Target, a DUF2732 domain-containing protein from Enterobacterales: MSLTVGQEMRNKADSEATNWMLNQARNQAKADAAITFSSHLDSLISHAIQEQLDRVEILELLGQESIRFHNEGLENKEVM

Starting design, a 72-residue minibinder: MSTAERILLLFRILAPKLESEEDLRLAKKVLKMLAEAAVEKGVDEREMKRAVKEIAEELEEGLEKAERRRAQ

Predicted structure:
């Protein structure tokens, strides 16, 4: 049993409104995550300066944090 | 201070410490990973691309300065 043309158009409009609401929620979550991310970067900057980290230590620190942030982003955003 | 400016500051600390082309390559790889993570978390992609270009130039200058010091 197939949907009528009118039902298909209404279903499409409802889906578009739902997508708009989901996009707004995603934007808010991204803003919250960006604040957390930038706070973490501030901590890394302070640590690198205070401990006078060398190139190897800084690269390892940034590499580890990059992987962690990337994995967290994939889990949180792509599942939704 | 924007997230892109924070990333720039981290790499400004790193740039004068580079000693080899391998350091530069790894620094650029980490920069790419951080920039992608930042965009995923909502940082403006155009702003981040501008910052990445600026950071890459500073990293290259850092290595050039290190190479000049070793040639002396």
């Amino acid at each position: 049993m197939s949907l009528t043309v009118g039902q298909e158009m209404r279903n499409k409009a409802d889906s578009e409104a739902t997508n708009w609401m989901l996009n707004q929620a995603r934007n808010q979550a991204k803003a919250d995550a960006a604040i957390t991310f930038s706070s973490h970067l501030d901590s890394l900057i302070s640590h690198a300066i205070q401990e006078q980290l060398d190139r190897v230590e800084i690269l390892e620190l940034l590499g580890q944090e990059s992987i962690r942030f990337h994995n967290e982003g994939l889990e949180n955003k792509e599942v939704m | 201070m924007s997230t892109a400016e924070r990333i720039l500051l981290l790499f400004r600390i790193l740039a004068p410490k580079l000693e080899s082309e391998e350091d530069l390559r790894l620094a650029k790889k980490v920069l790419k990973m951080l920039a992608e993570a930042a965009v995923e978390k909502g940082v403006d992609e155009r702003e981040m691309k501008r910052a990445v270009k600026e950071i890459a130039e500073e990293l290259e200058e850092g290595l050039e300065k290190a190479e000049r010091r070793r040639a002396q």

The site is a mostly helical stretch of the target from Ala33 to Gly73, with a loop at Leu53 and Asp54. Every structure and binding outcome here is computed, not measured. Each variant is compared with the parent sequence, the best design up to that point. The first parent is the starting design, which cannot be placed on the target with confidence.

## Variant 1: E40D

In which direction does E40D move binding?

Prediction: Neither way. The swap shortens an acidic side chain in the binder's second helix but keeps its charge. The binding position stays uncertain, and the parent is kept.

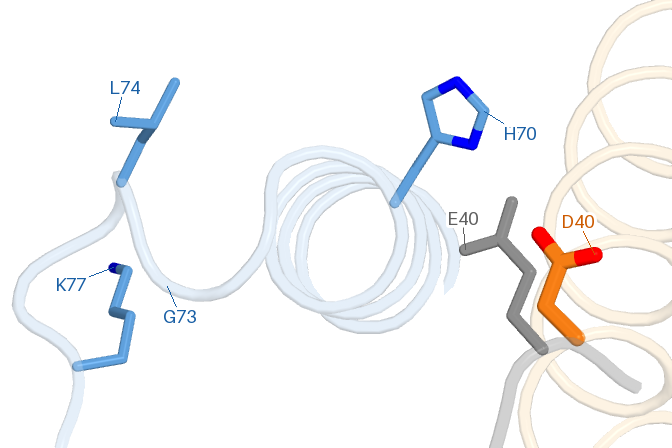
E40D near target His70, Gly73, Leu74 and Lys77, with the old side chain gray, the new one orange and target residues blue. Each close-up shows one of several predicted models, with close polar atoms joined by dashes; the text counts only contacts that most of the models share.

## Variant 2: R6D and E40A

Which binds more strongly, the parent or a variant with R6D and E40A?

Prediction: The parent. One swap reverses a charge in the binder's first helix, and the other removes a charge from the second. Neither design has reliable contacts to explain the difference.

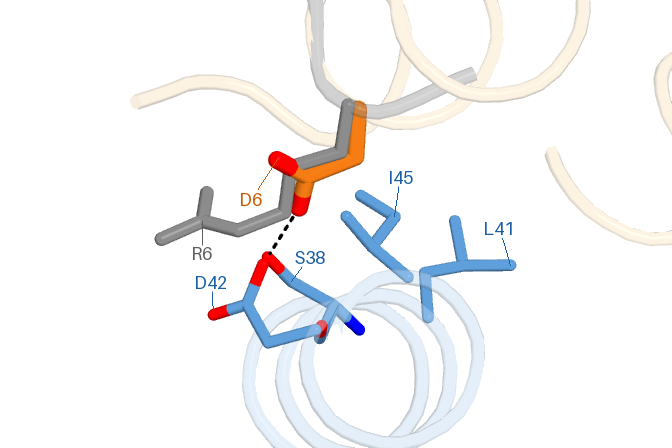
R6D with target Ser38, Leu41, Asp42 and Ile45.

## Variant 3: K17V

If K17V is the only change, does binding stay the same?

Prediction: No, it decreases. A long, positive side chain in the binder's first helix becomes short, branched and nonpolar. Valine also suits helices less well, but without a dependable pose the cause is open.

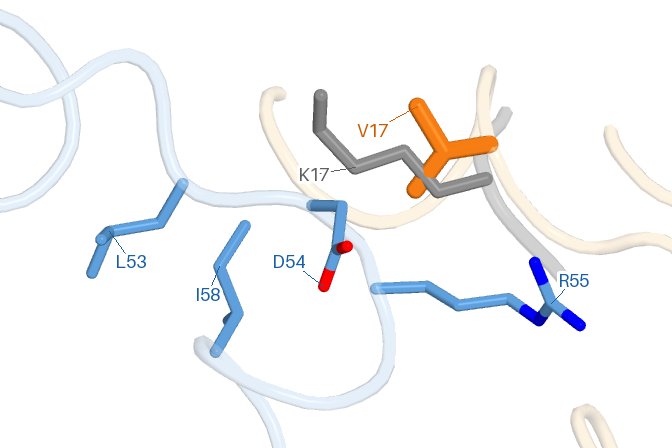
K17V with target Leu53, Asp54, Arg55 and Ile58.

## Variant 4: L14T and A27P

Which way does binding go with L14T and A27P?

Prediction: Downward. Threonine reduces nonpolar surface on the binder's first helix, and proline can disrupt the second. Either could matter, and the pose remains unresolved.

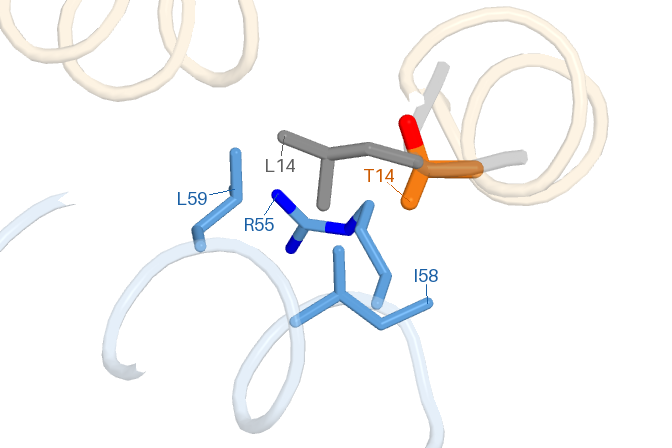
L14T with target Arg55, Ile58 and Leu59.

## Variant 5: R6Y and K17D

How does a variant with R6Y and K17D rank against the parent?

Prediction: The parent binds more strongly. The binder's first helix trades positive side chains for an aromatic ring and an acid. No trustworthy contacts show which matters.

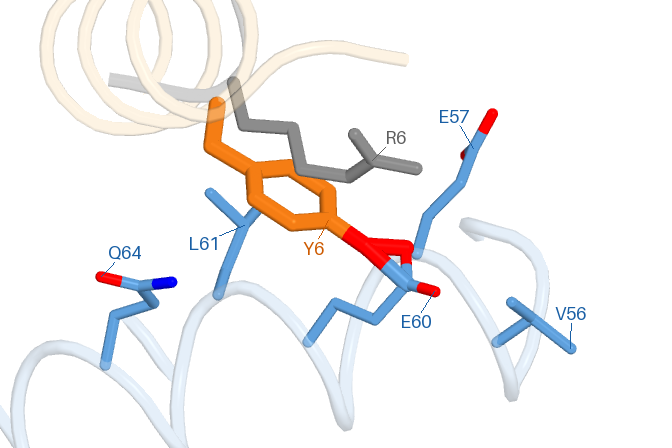
R6Y with target Val56, Glu57, Glu60, Leu61 and Gln64, the old binder laid onto the new pose.

## Variant 6: L26K and A38L

With L26K and A38L, does binding hold steady?

Prediction: No, it falls. The binder's second helix gains charge at one position and bulk at another. Its placement is still too uncertain to explain the loss.

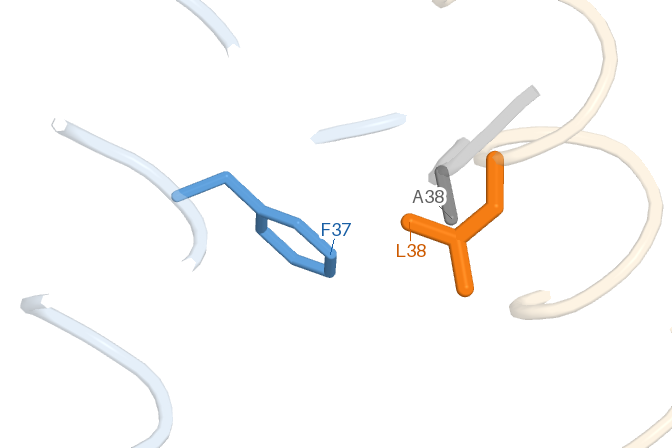
A38L with target Phe37.

## Variant 7: D23E and A38D

In which direction do D23E and A38D shift binding?

Prediction: Downward. In the binder's second helix, an acid grows longer and an alanine becomes acidic. Both variants that replace binder Ala38 do worse, hinting that it should stay small, though each includes another swap.

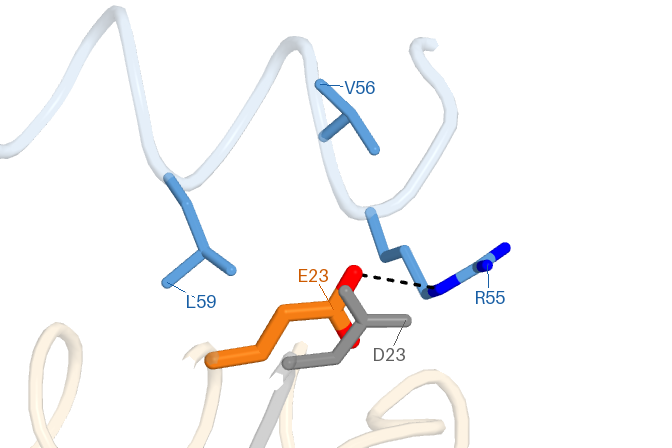
D23E with target Arg55, Val56 and Leu59.

## Variant 8: K41H

Which binds more strongly, K41H or the parent?

Prediction: The variant, by a wide margin. The binder now settles into a confident pose. Its His41, in the second helix, rests against target Phe37 and Phe69 and hydrogen-bonds to the backbone of Phe69. It also makes a backbone-to-backbone hydrogen bond with target Ala34.

A compact, largely neutral ring probably suits these aromatic neighbors better than a flexible, charged lysine. K41H enters the parent sequence.

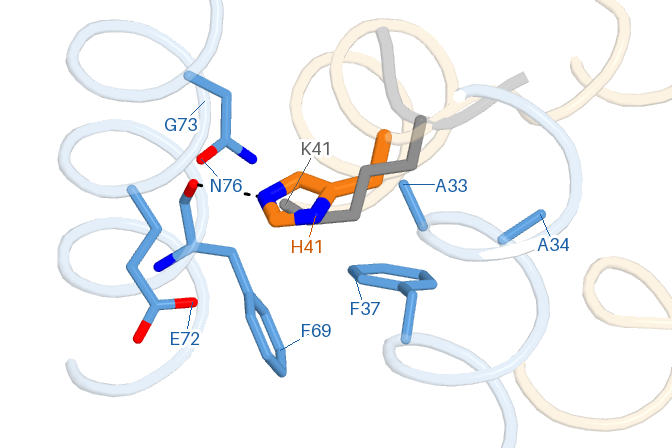
K41H with target Ala33, Ala34, Phe37, Phe69, Glu72, Gly73 and Asn76.

## Variant 9: T3I and L26M

If T3I and L26M are the only differences, is binding unchanged?

Prediction: No, it decreases. In the binder's first helix, Ile3 keeps threonine's contact with target Phe37 and adds Ser38, but has no hydroxyl. In the second, Met26 only grazes target Leu59, which leucine lay against. The swaps' effects cannot be separated.

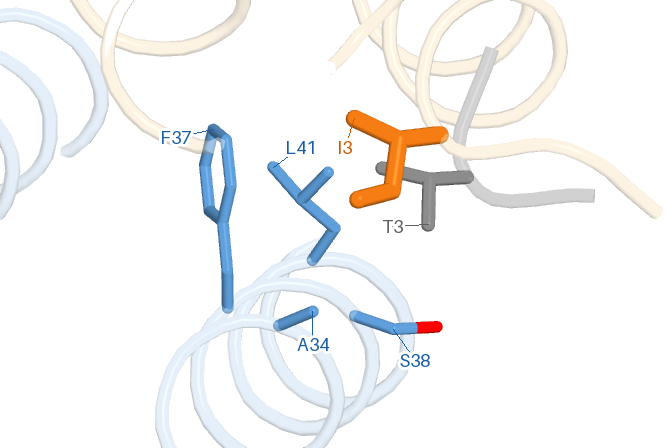
T3I with target Ala34, Phe37, Ser38 and Leu41.

## Variant 10: M33K

Which way does M33K move binding?

Prediction: Downward. Met33, in the binder's second helix, lies against target Ser66 and Ile67, whereas lysine just brushes Ser66. The backbone of binder Leu34 also loses its hydrogen bond to Ser66. A charge may be poorly suited to this uncharged patch.

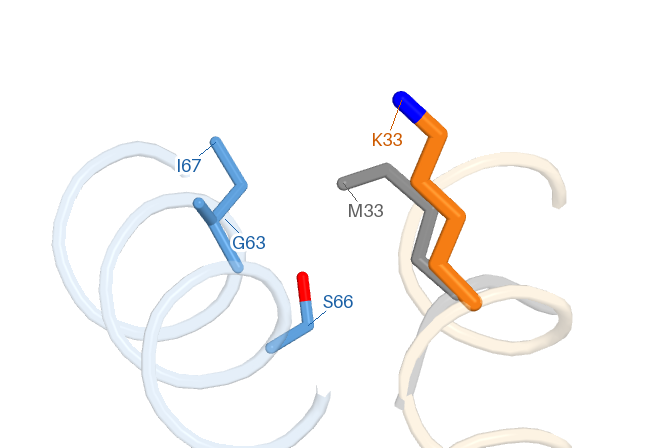
M33K with target Gly63, Ser66 and Ile67.

## Variant 11: V30A

Does V30A or the parent bind more strongly?

Prediction: The parent. Val30, in the binder's second helix, covers target Leu59, Leu62 and Gly63, while alanine reaches only Leu62. Binder Leu34 gains contact with target Phe37 but loses its backbone hydrogen bond to Ser66. Alanine is probably too small to fill this nonpolar space.

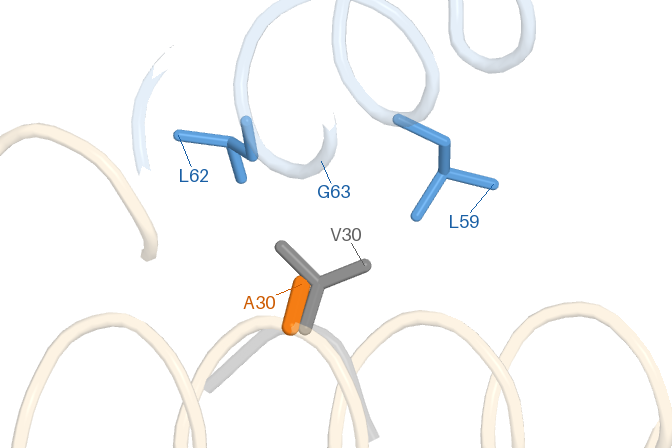
V30A with target Leu59, Leu62 and Gly63.

## Variant 12: L26E

With L26E alone, does binding remain the same?

Prediction: Yes, roughly. In the binder's second helix, glutamate touches target Leu59 as leucine does, perhaps using its carbon stem while the charge faces water. The position seems tolerant, which cautions against blaming it for the earlier paired losses. The parent stays.

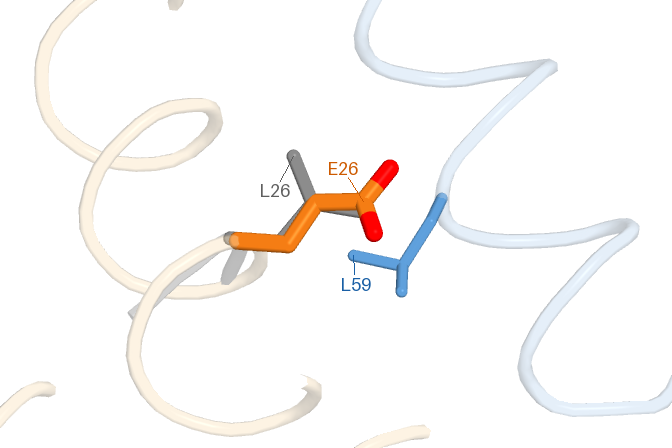
L26E with target Leu59.

## Variant 13: R6K and V30Y

In which direction do R6K and V30Y take binding?

Prediction: Upward. In the binder's first helix, Lys6 keeps arginine's salt bridge to target Asp42, its hydrogen bond to Ser38 and its packing against Leu41, Asp42 and Ile45. It adds a hydrogen bond to the Ser38 backbone. In the second helix, Tyr30 covers target Leu62, Gly63 and Ser66, giving up Leu59, and its backbone takes over the Ser66 hydrogen bond from binder Leu34.

Elsewhere, binder Thr3 hydrogen-bonds to target Ser38, binder Asp23 meets target Leu59, and binder Met33 reaches target His70. Binder Leu14 loses contact with target Arg55, and binder Lys17 loses its hydrogen bond to the target's Leu53 backbone.

Glycine leaves room on a helix surface, so a ring over Gly63 plausibly fits well, but neither swap is tested alone. Both are carried forward.

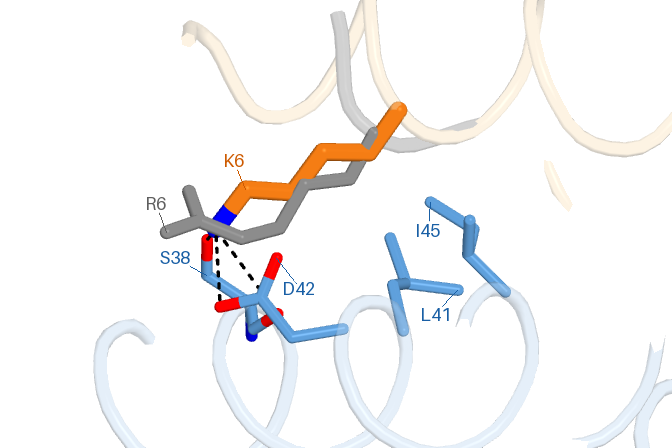
R6K with target Ser38, Leu41, Asp42 and Ile45.

## Variant 14: L10Q and L34R

Which binds more strongly, the parent or a variant with L10Q and L34R?

Prediction: The parent, by far. Binder Leu10, in the first helix, nestles against target Leu44, Ile45 and Leu62. Binder Leu34, in the second, meets target Ser66 and Phe69. With glutamine and arginine there, the pose becomes unreliable. Burying polar groups in this oily core is probably costly, though either swap could be responsible.

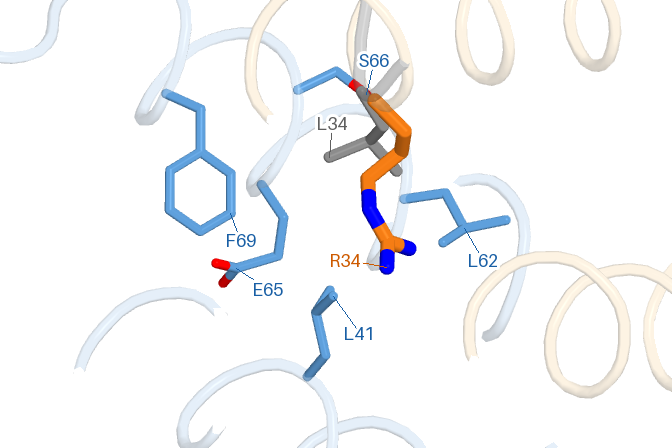
L34R with target Leu41, Leu62, Glu65, Ser66 and Phe69, the variant laid onto the earlier design's pose.

## Variant 15: F11I and E19L

If only F11I and E19L differ, does binding stay level?

Prediction: No, it drops sharply. Phe11, in the binder's first helix, presses against target Leu62, which isoleucine scarcely reaches. In the binder's loop, Leu19 still touches target Arg55 but cannot form glutamate's salt bridge.

The binder also loses Thr3's hydrogen bond to target Ser38 and Asp23's contact with target Leu59. Binder His41 trades packing against target Ala34 for a backbone hydrogen bond, and binder Glu40 meets target Gly73. Lost packing and lost charge pairing may both contribute.

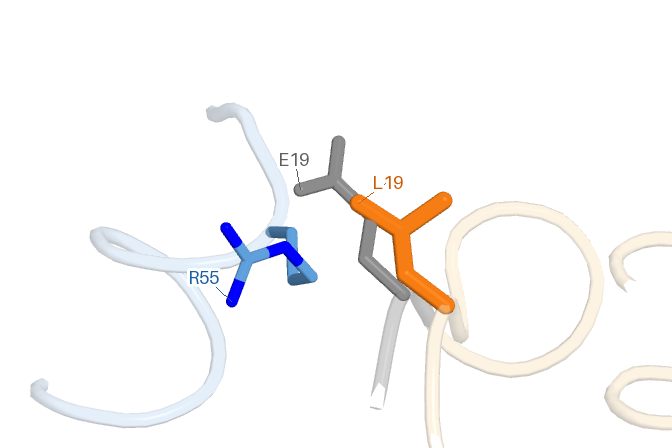
E19L with target Arg55.

## Variant 16: M33I

Which way does binding move with M33I?

Prediction: It hardly moves. Isoleucine, in the binder's second helix, keeps methionine's contact with target Ser66 but loses Ile67 and His70. Binder Tyr30 loses its backbone hydrogen bond to Ser66 as well. These contacts appear dispensable, suggesting that lysine's charge was the trouble in M33K. The parent is retained.

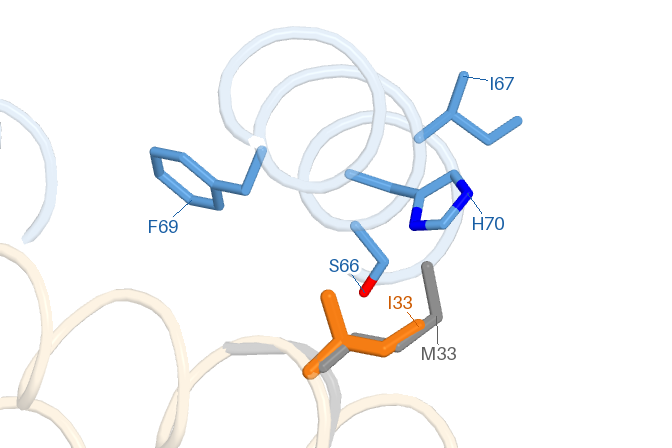
M33I with target Ser66, Ile67, Phe69 and His70.

## Variant 17: L18Y

How does L18Y rank against the parent?

Prediction: The parent binds far more strongly. Leu18, in the binder's loop, only skims target Arg55, yet with tyrosine the binder can no longer be placed confidently. So light a contact does not explain the loss. The larger ring may disturb the turn between the binder's helices.

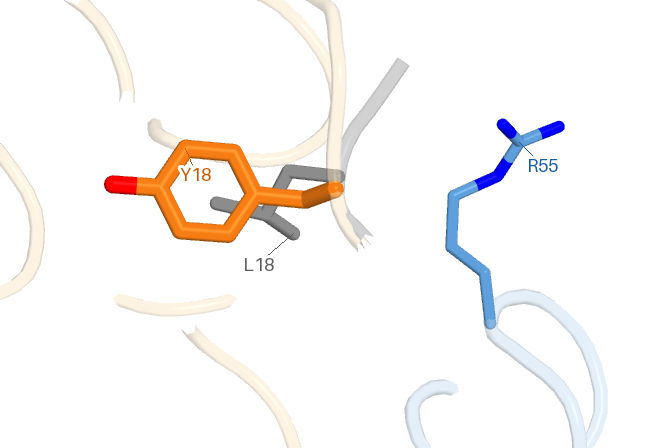
L18Y with target Arg55.

## Variant 18: L34F

If L34F is the only change, does binding remain the same?

Prediction: No, it increases. Leu34, in the binder's second helix, touches target Ser66 and Phe69. Phenylalanine keeps Phe69, leaves Ser66 and extends to target Leu41, Leu44, Leu62 and Glu65. The larger nonpolar ring probably fills the space between the target's helices more completely, outweighing the loss of binder Tyr30's backbone hydrogen bond to Ser66. L34F is carried forward.

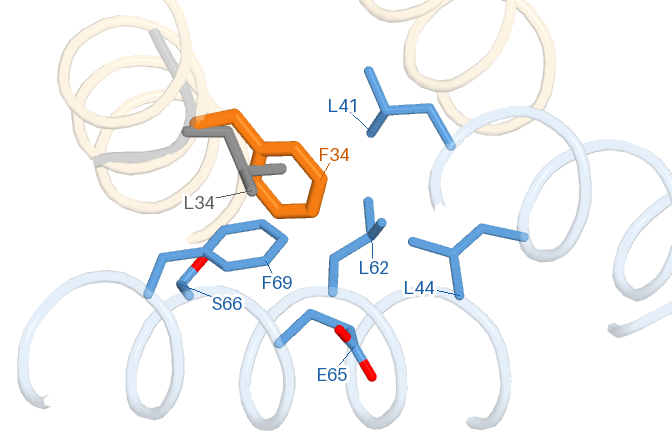
L34F with target Leu41, Leu44, Leu62, Glu65, Ser66 and Phe69.

## What this target wants

The best design combines R6K, V30Y, L34F and K41H. It has a confidently modelled interface and is predicted to bind far better than the starting design.

Final sequence: MSTAEKILLLFRILAPKLESEEDLRLAKKYLKMFAEAAVEHGVDEREMKRAVKEIAEELEEGLEKAERRRAQ

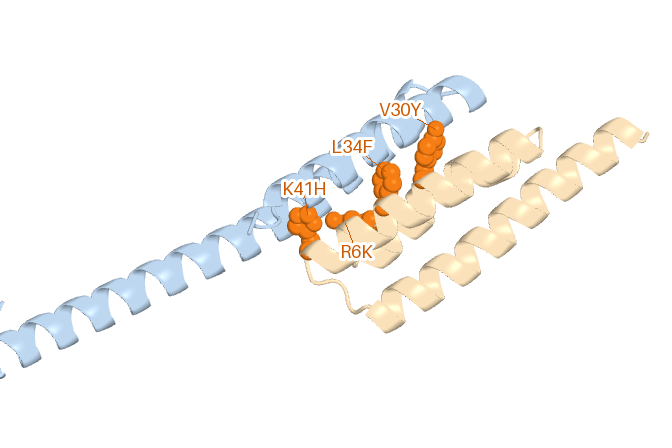
The final complex, with the target pale blue, the binder pale orange and side chains that differ from the start shown as orange spheres.

The predictions favor a nonpolar core, with binder Leu10, Phe11 and Phe34 gathered around target Leu62. Binder Ile7, Leu9, Ile13 and Leu14 extend that surface across target Leu41, Ile45, Ile49, Ile58 and Leu59. Binder position 30 appears to need more bulk than alanine, and ends as a tyrosine over target Gly63.

At one end, they favor histidine at binder position 41, which in the final model rests against target Ala33, Ala34 and Phe37. The modelled rim pairs opposite charges: binder Lys6 with target Asp42, and binder Glu19 and Asp23 with target Arg55. Binder positions 26 and 40 each tolerate the acidic swap tried alone, and position 33 accepts methionine or isoleucine.

Single swaps argue against valine at binder position 17, tyrosine at 18, alanine at 30 and lysine at 33. Paired swaps suggest, less firmly, avoiding polar side chains in the core, a proline in the second helix, and the loss of charge partners for target Asp42 and Arg55.